# Mutations in a minibinder against an archaeal Toprim domain-containing protein

The target was a Toprim domain-containing protein from a Candidatus Woesearchaeota archaeon.

Target sequence: MNKSEIDKLILLLSKLDDLDFVIVEGVNDKKAIKNFSSVRILTTKTTAIFNVVEQIPKKSRVAILTDLDSEGKKLYSQLNSVLSQRGVIIDNRLRYFLFKNTELRQIEGLINFLDSHSP

Starting binder: MKSEFKKLLKKFKKAKKEAEDASFEEVYDLAEEMSDAIQDVYEEIINDSGGELSEEDEERYYELQELSNEVDYLFHKKYDEEQAQ

In silico complex, binder last:
């Protein structure tokens, strides 16, 4: 990644502060995101998807930051479908950027990824 | 707000149709633009109305979300095709 792409990634991470919730898979993913945002974070590994969805009111703004591997994409699809039907506003800008511009596939690795690509 | 929202829907319906045959780069650009627009519309609604949409505006917002989901599907499809090459 070049400097402007790294700067955009950091900007997108900081914009998570504008959201109501971020959904991640586990506690290590939550720890990684907390380095960049104070947004409320919900995890899926310790509870059923139904319980996560119940905590999210209609018209909430949410980012779904499951891992970018094949299993994380399946979980994303389930969450996106259910949340969209409830009238939740999904912000995919960071997710699209990660797929397009990075090789990062595990959200918990975000700090190490940035450290290895920082000047 | 109503006329800007209607223009946005028309723009994105056309762009999504064209994107079905477009490159991954073009689909990424569309997906990013739609995401920005959805957030901007939501913020305007909240600032102007205190979070209440008329029934008509809710239906139009639902249409925008459905288009966004179609672009999201297309994004992941094109990404998978790109990775398979």
């Amino acid at each position: 990644m070049n400097k402007s792409e790294i700067d955009k990634l950091i900007l997108l991470l900081s914009k998570l502060d504008d959201l109501d919730f971020v959904i991640v898979e586990g506690v290590n993913d939550k720890k990684a995101i907390k380095n960049f945002s104070s947004v409320r974070i919900l995890t899926t590994k310790t509870t059923a998807i139904f319980n996560v969805v119940e905590q999210i009111p209609k018209k909430s703004r949410v980012a779904i930051l499951t891992d970018l591997d094949s299993e994380g994409k399946k979980l994303y699809s389930q969450l996106n479908s259910v949340l969209s039907q409830r009238g939740v506003i999904i912000d995919n800008r960071l997710r699209y950027f990660l797929f397009k511009n990075t090789e990062l596939r595990q959200i918990e690795g975000l700090i190490n990824f940035l450290d290895s690509h920082s000047p | 707000m109503k006329s800007e929202f209607k223009k946005l829907l028309k723009k994105f319906k056309k762009a999504k149709k064209e994107a079905e045959d477009a490159s991954f780069e073009e689909v990424y650009d569309l997906a990013e633009e739609m995401s920005d627009a959805i957030q901007d519309v939501y913020e305007e609604i909240i600032n102007d109305s205190g979070g209440e949409l008329s029934e008509e505006d809710e239906e139009r917002y639902y249409e925008l979300q459905e288009l966004s989901n179609e672009v999201d599907y297309l994004f992941h499809k094109k990404y998978d095709e790109e990775q398979a090459q």

All structures and binding outcomes described here were predicted by computation, and none was measured.

## The surface around target Tyr96

The first mutant was A31E+I38V+E58K+D72S. Binder Ala31 had rested on target Tyr96, Ile38 grazed Ile89, Glu58 paired with Lys59, and Asp72 hydrogen-bonded to Tyr76 and Tyr96. The combination was predicted to destabilize the complex severely. No reliable binding mode emerged; crowding by Glu31 and loss of the Asp72 carboxylate were plausible causes.

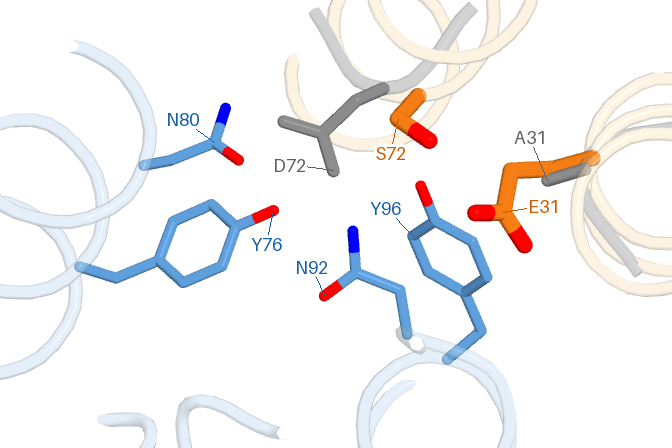
D72S and A31E overlaid on the earlier pose near target Tyr76 and Tyr96, with old side chains gray, new ones orange and target residues blue. Here and below, any dashes link polar atoms that lie close in one sampled model; the description keeps to bonds found in a majority of the models.

Y28H+D36H+E43K+N69S altered binder Tyr28, which lay against target Tyr96, Phe97 and Lys100, the acids paired with target Arg93 and Arg61, and the hydrogen-bond partner of target Asn80. Predicted affinity fell sharply, and the starting design was kept. The binder could not be placed with confidence, perhaps because Tyr28 shrank while Lys43 brought like charge toward target Arg61.

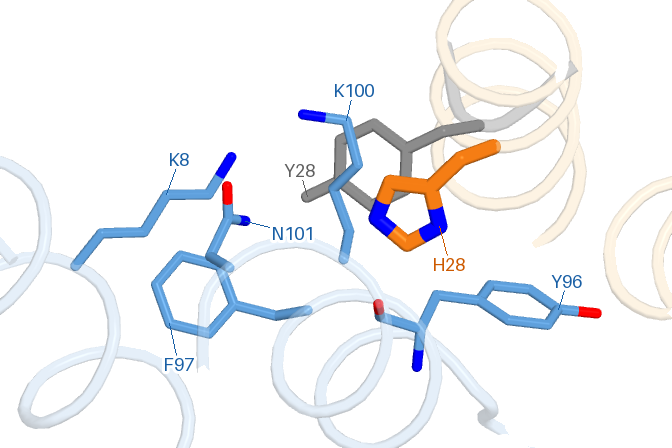
Y28H overlaid on the earlier pose beside target Tyr96, Phe97 and Lys100.

## The patch at target Lys59, Arg61 and Ile89

In Y42W+E66R+S68N, only binder Tyr42 had held steady contacts, touching target Lys59, Arg61 and Ile89. The mutant was predicted to stabilize the complex and became the best design so far. Trp42 covered target Arg61 and Ile89, while Asn68 reached Ile89 and hydrogen-bonded to the Ile90 backbone. Either could have helped; Arg66 made no lasting contact.

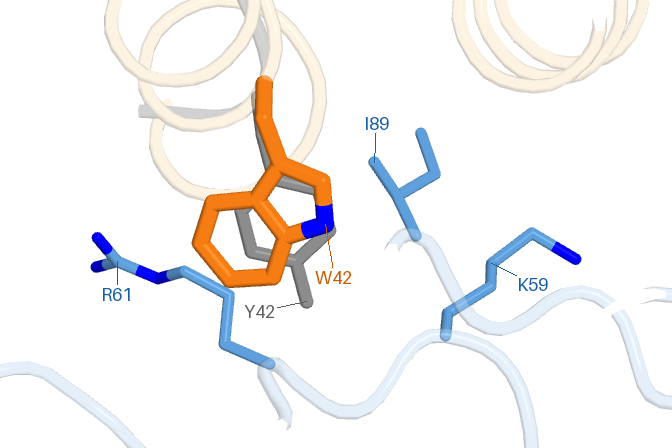
Y42W beside target Lys59, Arg61 and Ile89.

E25S+S35A+W42F+Y61A trimmed binder Trp42, the salt-bridge partner of target Lys100, a serine on Arg93, and Tyr61, which lay across target Lys59, Gly87 and Ile89. The changes were predicted to be harmless and were not adopted. Ser25 and Ala61 largely lost contact, but Ala35 stayed on target Arg93 and Phe42 covered the patch, suggesting that a smaller ring sufficed.

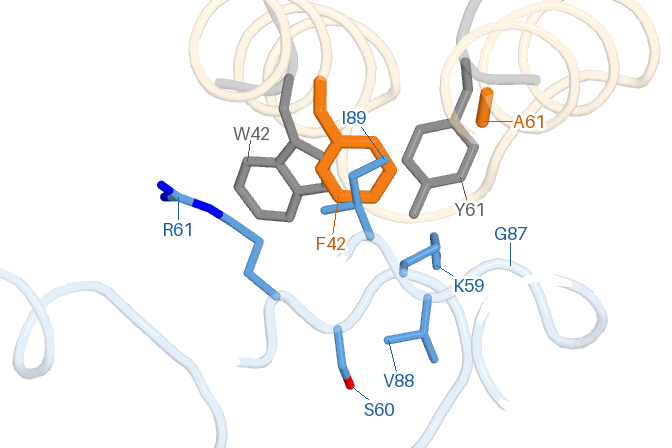
W42F and Y61A near target Lys59, Arg61, Gly87 and Ile89.

I46V+E58D+Y61H changed three binder residues that touched target Lys59. Predicted affinity stayed level, and the mutant was set aside. Val46 lost contact, whereas Asp58 retained the salt bridge and His61 much of the tyrosine's packing, which probably made the exchange conservative.

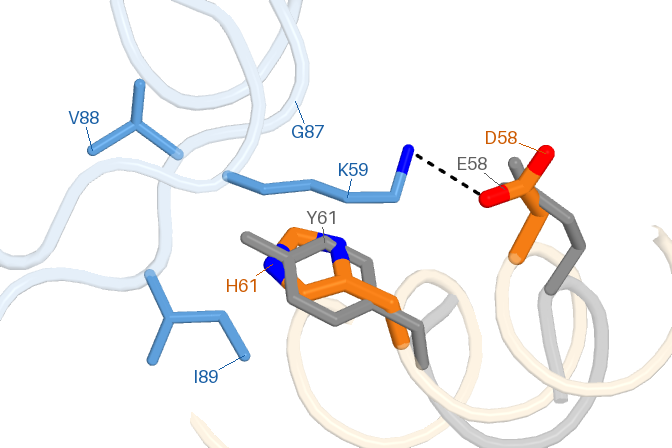
Y61H and E58D near target Lys59, Gly87 and Ile89.

## Contacts along binder helices 2 and 3

Y28N+S35A+D36E+F75M replaced binder Tyr28 and Phe75, which shared target Tyr96 and touched Phe97 and Phe99 respectively, along with two neighbors of target Arg93. The result was a predicted loss. Ala35, Glu36 and Met75 kept their partners, but Asn28 touched only target Lys100, and the salt bridges to Lys8 and from binder Glu25 disappeared. Lost aromatic packing was a likely cause.

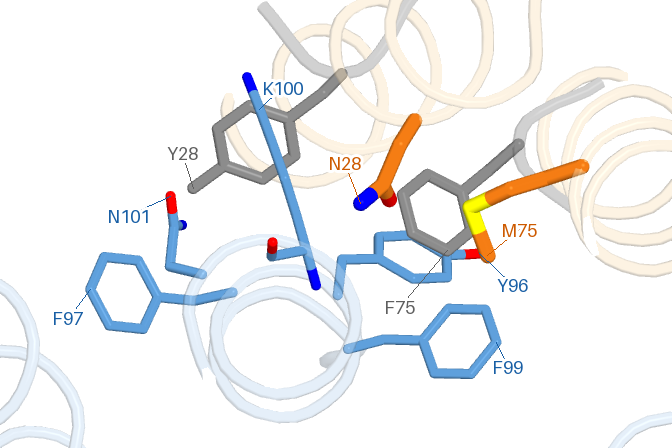
Y28N and F75M beside target Tyr96, Phe97, Phe99 and Lys100.

F24Y+Q65F+D72L acted on binder Phe24, which touched target Lys100; Gln65, hydrogen-bonded to the target backbone at Ser84 and Val88; and Asp72, bonded to target Tyr76, Asn92 and Tyr96. This mutant was expected to be a far weaker binder and had no dependable pose. Leucine could not accept the aspartate's hydrogen bonds, and Phe65 may have been too bulky.

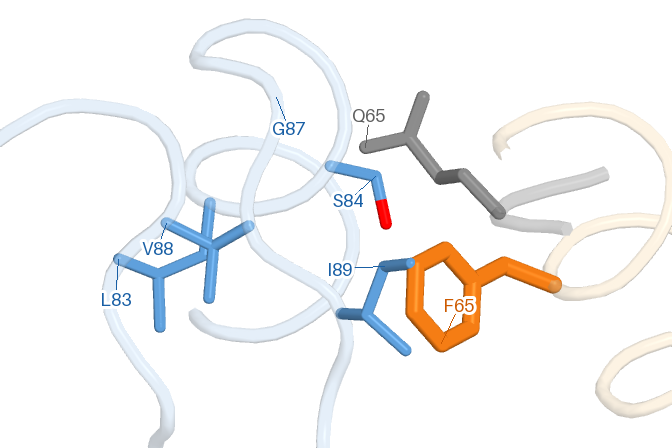
Q65F overlaid on the earlier pose near target Ser84, Val88 and Ile89.

S35A+E43L+E58M removed a binder hydroxyl beside target Arg93 and the acids paired with target Arg61 and Lys59. It was predicted to be neutral and was not retained. Ala35 and Leu43 still leaned on their arginines, Met58 lost contact, and binder Ser49 bonded to target Lys59. Exposed salt bridges often contribute little, which may explain the tolerance.

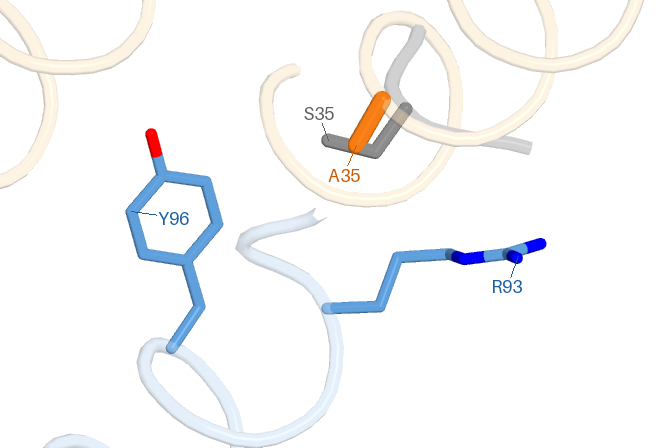
S35A beside target Arg93 and Tyr96.

E25D+Y28Q+E32D+L64E shortened the binder acids reaching target Lys100 and Lys8, replaced Tyr28 on target Tyr96 and Phe97, and charged the position touching target Ile89. A large predicted loss followed, with no trustworthy pose. Removing hydrophobic cover from two separate areas could have been responsible.

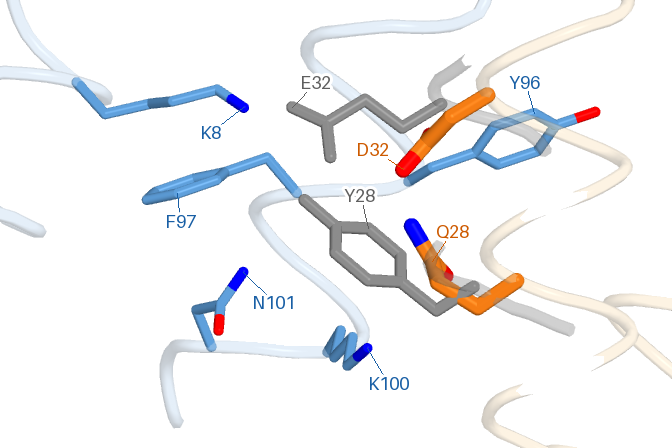
Y28Q and E32D near target Lys8, Tyr96, Phe97 and Lys100.

W42E+E43R+Q65K changed both binder Trp42 and Glu43 against target Arg61, as well as Gln65 beside target Ser84 and Ile89. It was predicted to be very harmful. Glu42 touched only target Ile89, Arg43 scarcely met Arg61, and Lys65 kept the backbone hydrogen bonds but left Ile89. Charge repulsion and poorer coverage of the patch probably combined.

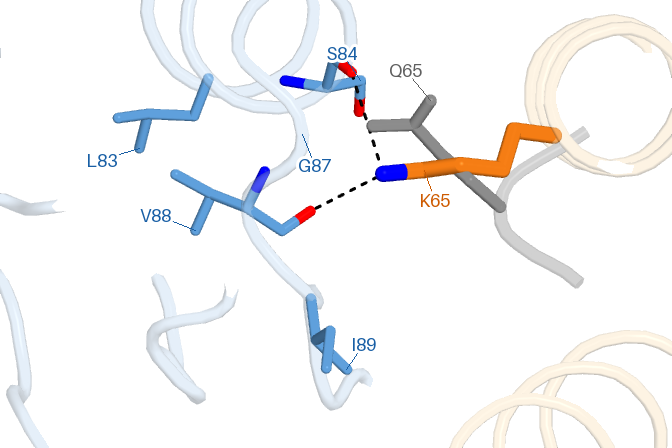
Q65K near target Ser84, Val88 and Ile89.

## The aromatic residues of the target

L64V+D72E+F75L+Y79M lengthened the binder aspartate bonded to target Tyr76, Asn92 and Tyr96, shortened Leu64 on target Ile89, and removed two rings from target Phe99. Predicted affinity decreased greatly, and the binding mode became uncertain. Glu72 preserved the charge, so either its reach mattered or the lost packing dominated.

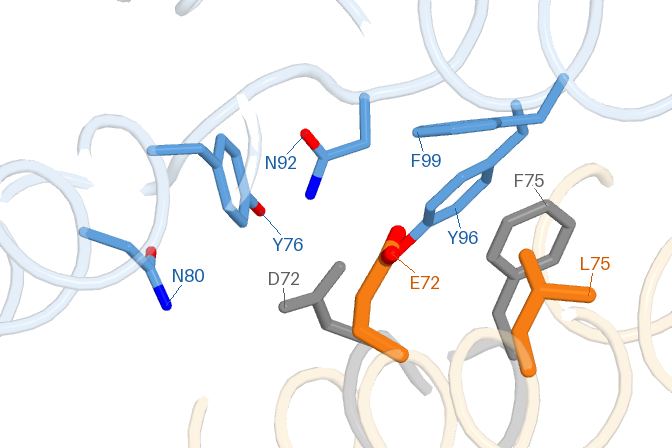
D72E and F75L overlaid on the earlier pose near target Tyr76, Asn92, Tyr96 and Phe99.

Q65R+N68Q+F75W enlarged binder residues that met the target backbone around Ile89 and, for Phe75, the rings of target Tyr96 and Phe99. These mutations were predicted to destabilize the complex strongly. Without a credible pose, crowding was only a possible explanation.

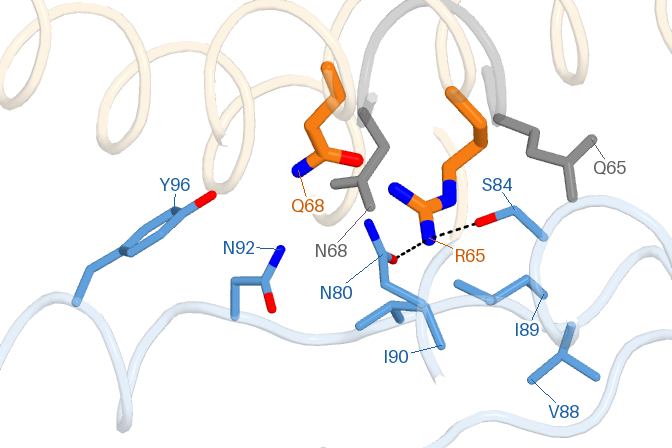
Q65R and N68Q near target Ser84, Ile89 and Ile90.

E25I+A31E+D72A+F75Y changed the binder's salt-bridge partner for target Lys100 and three residues surrounding target Tyr96. The mutant was expected to bind much more weakly, and no convincing complex formed. Every replacement of Asp72 had now accompanied a large predicted loss, consistent with a need for its short carboxylate, although none was tested alone.

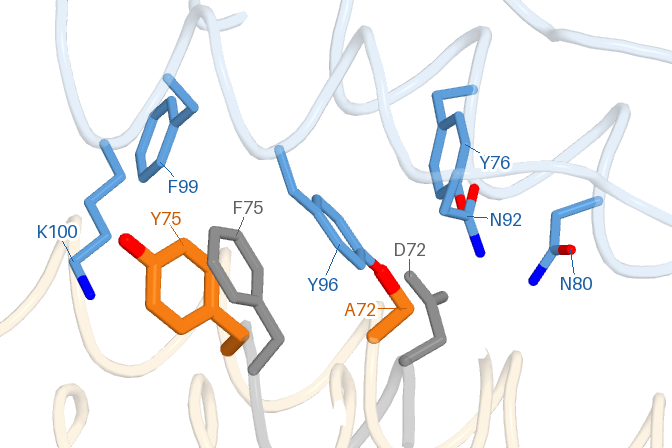
D72A and F75Y near target Tyr76, Asn92, Tyr96 and Phe99.

Y28Q+D36Q+N68M removed the binder ring on target Tyr96 and Phe97, the charge facing Arg93, and the hydrogen bond to Ile90. Predicted affinity decreased. Gln28 touched only target Lys100, Gln36 lay on Arg93 without a salt bridge, and Met68 moved to Tyr96. The resemblance to the Y28N mutant again implicated the missing ring.

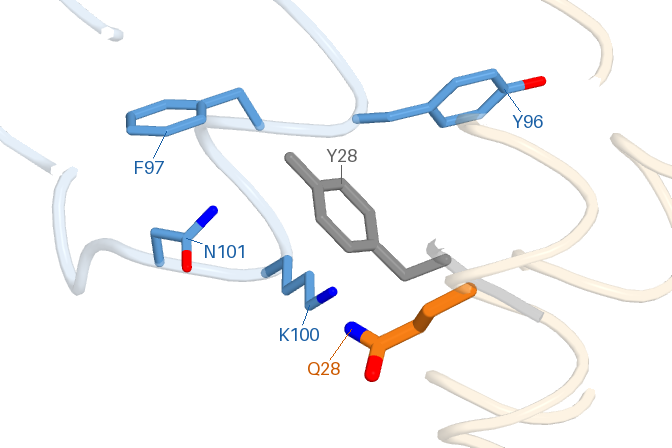
Y28Q beside target Tyr96, Phe97 and Lys100.

## The neighborhood of target Ile89

D36T+W42F+Q65I+H76M changed binder residues facing target Arg93, Arg61, the Ser84–Ile89 stretch and Phe99, respectively. Predicted affinity was essentially unchanged, so the best design so far stood. Thr36 hydrogen-bonded to target Arg93, Phe42 and Met76 kept some packing, and Ile65 lay on Ser84, Gly87 and Ile89. Nonpolar contact apparently could replace the backbone hydrogen bonds of Gln65.

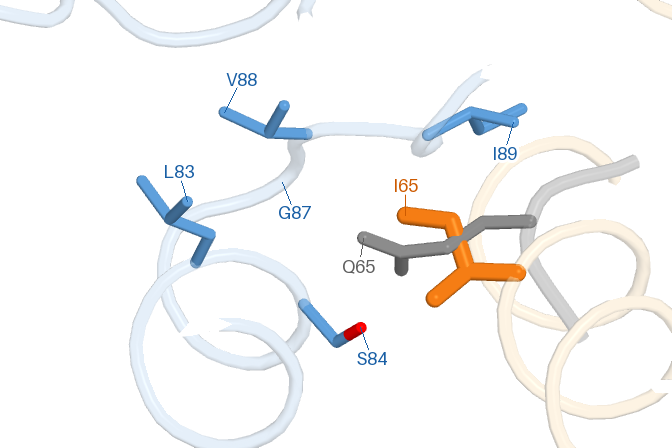
Q65I near target Ser84, Gly87 and Ile89.

Q39L+E44K+E63S+Q65I replaced binder Gln39, which touched target Asp91 and Arg93, Gln65 beside target Ser84 and Ile89, and two glutamates without steady contacts. It gave a predicted gain and became the best design so far. Leu39 contacted target Arg61, Ile89 and Asp91, and binder Ile65 and Ile38 also met Ile89, while Trp42 bonded to the target's Lys59 backbone. Fuller burial of Ile89 was a plausible reason, though no single mutation could be credited; Lys44 and Ser63 stayed clear of the target.

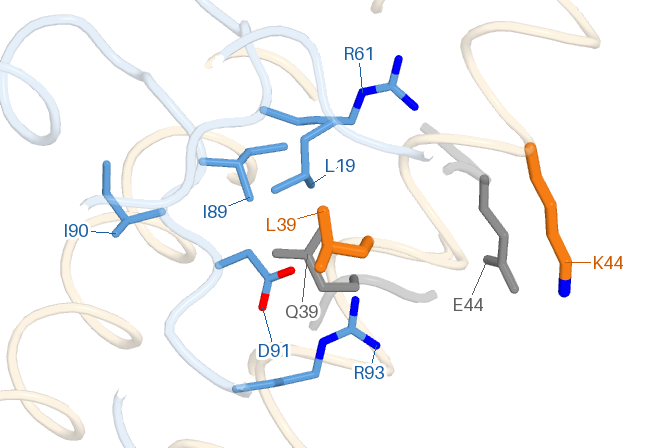
Q39L and E44K with target Arg61, Ile89, Asp91 and Arg93.

W42Y+Y61A+Y62Q altered binder Trp42 and Tyr61, both on target Lys59 and Ile89, and Tyr62 on target Gly87. The set was predicted to be harmless and was not carried forward. Tyr42 held target Lys59 and Ile89, Ala61 lost contact, and Gln62 bonded to the Ser84 backbone, perhaps compensating.

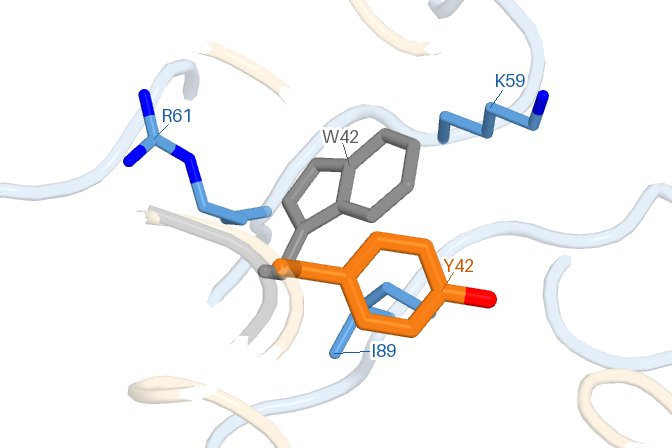
W42Y beside target Lys59, Arg61 and Ile89.

I46L+E52N+Y61A+Y62A removed both binder tyrosines from target Gly87 and changed Ile46, which brushed target Arg61, and the noncontacting Glu52. There was neither a predicted gain nor a loss, and the mutant was not kept. The alanines made almost no contact, while Leu46 reached target Lys59 and Ile65 spread onto Gly87 and Val88. Both rings thus appeared dispensable.

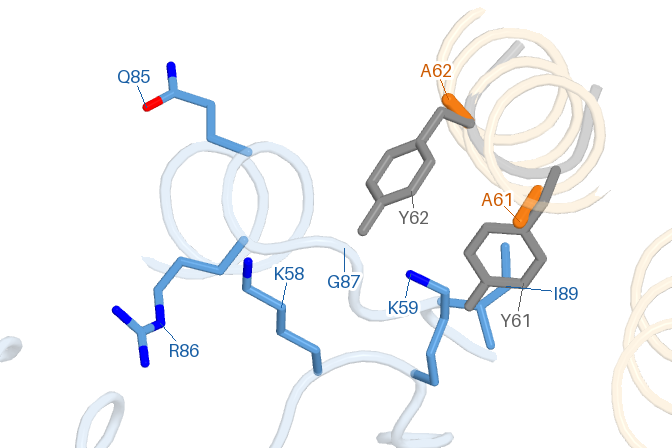
Y61A and Y62A near target Lys59, Gly87 and Ile89.

## The interface as a whole

The best design overall carried Q39L+Y42W+E44K+E63S+Q65I+E66R+S68N. It had a confidently modelled interface and was expected to be a stronger binder than the starting design.

Final binder: MKSEFKKLLKKFKKAKKEAEDASFEEVYDLAEEMSDAILDVWEKIINDSGGELSEEDEERYYSLIRLNNEVDYLFHKKYDEEQAQ

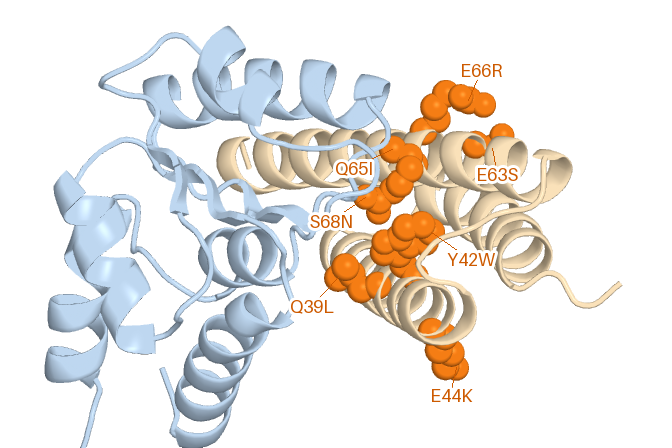
The final complex, with the target pale blue, the binder pale orange and side chains differing from the start as orange spheres.

The predictions favored a binder covering two areas of the target, although mutations always came in groups and individual assignments remain inferences. Around target Tyr76, Tyr96, Phe97 and Phe99, they favored tyrosine at binder position 28 and phenylalanine at 75 for packing, a small residue at 31, and aspartate at 72 to accept hydrogen bonds. Around target Ile89 and Arg61, they favored an aromatic ring at binder position 42, with leucine at 39 and isoleucine at 65. Asn68 arrived with a predicted gain but made no steady contact in the final complex.

Binder positions 25, 35, 36, 43, 46, 58, 61, 62 and 76 each accepted at least one substitution in a mutant with unchanged predicted affinity. The models argued against replacing binder Tyr28, Asp72 or Phe75, shortening or charging Leu64, and placing glutamate at 31 or 42. They also disfavored lysine or arginine at 43, opposite target Arg61, and phenylalanine or a long basic side chain at 65.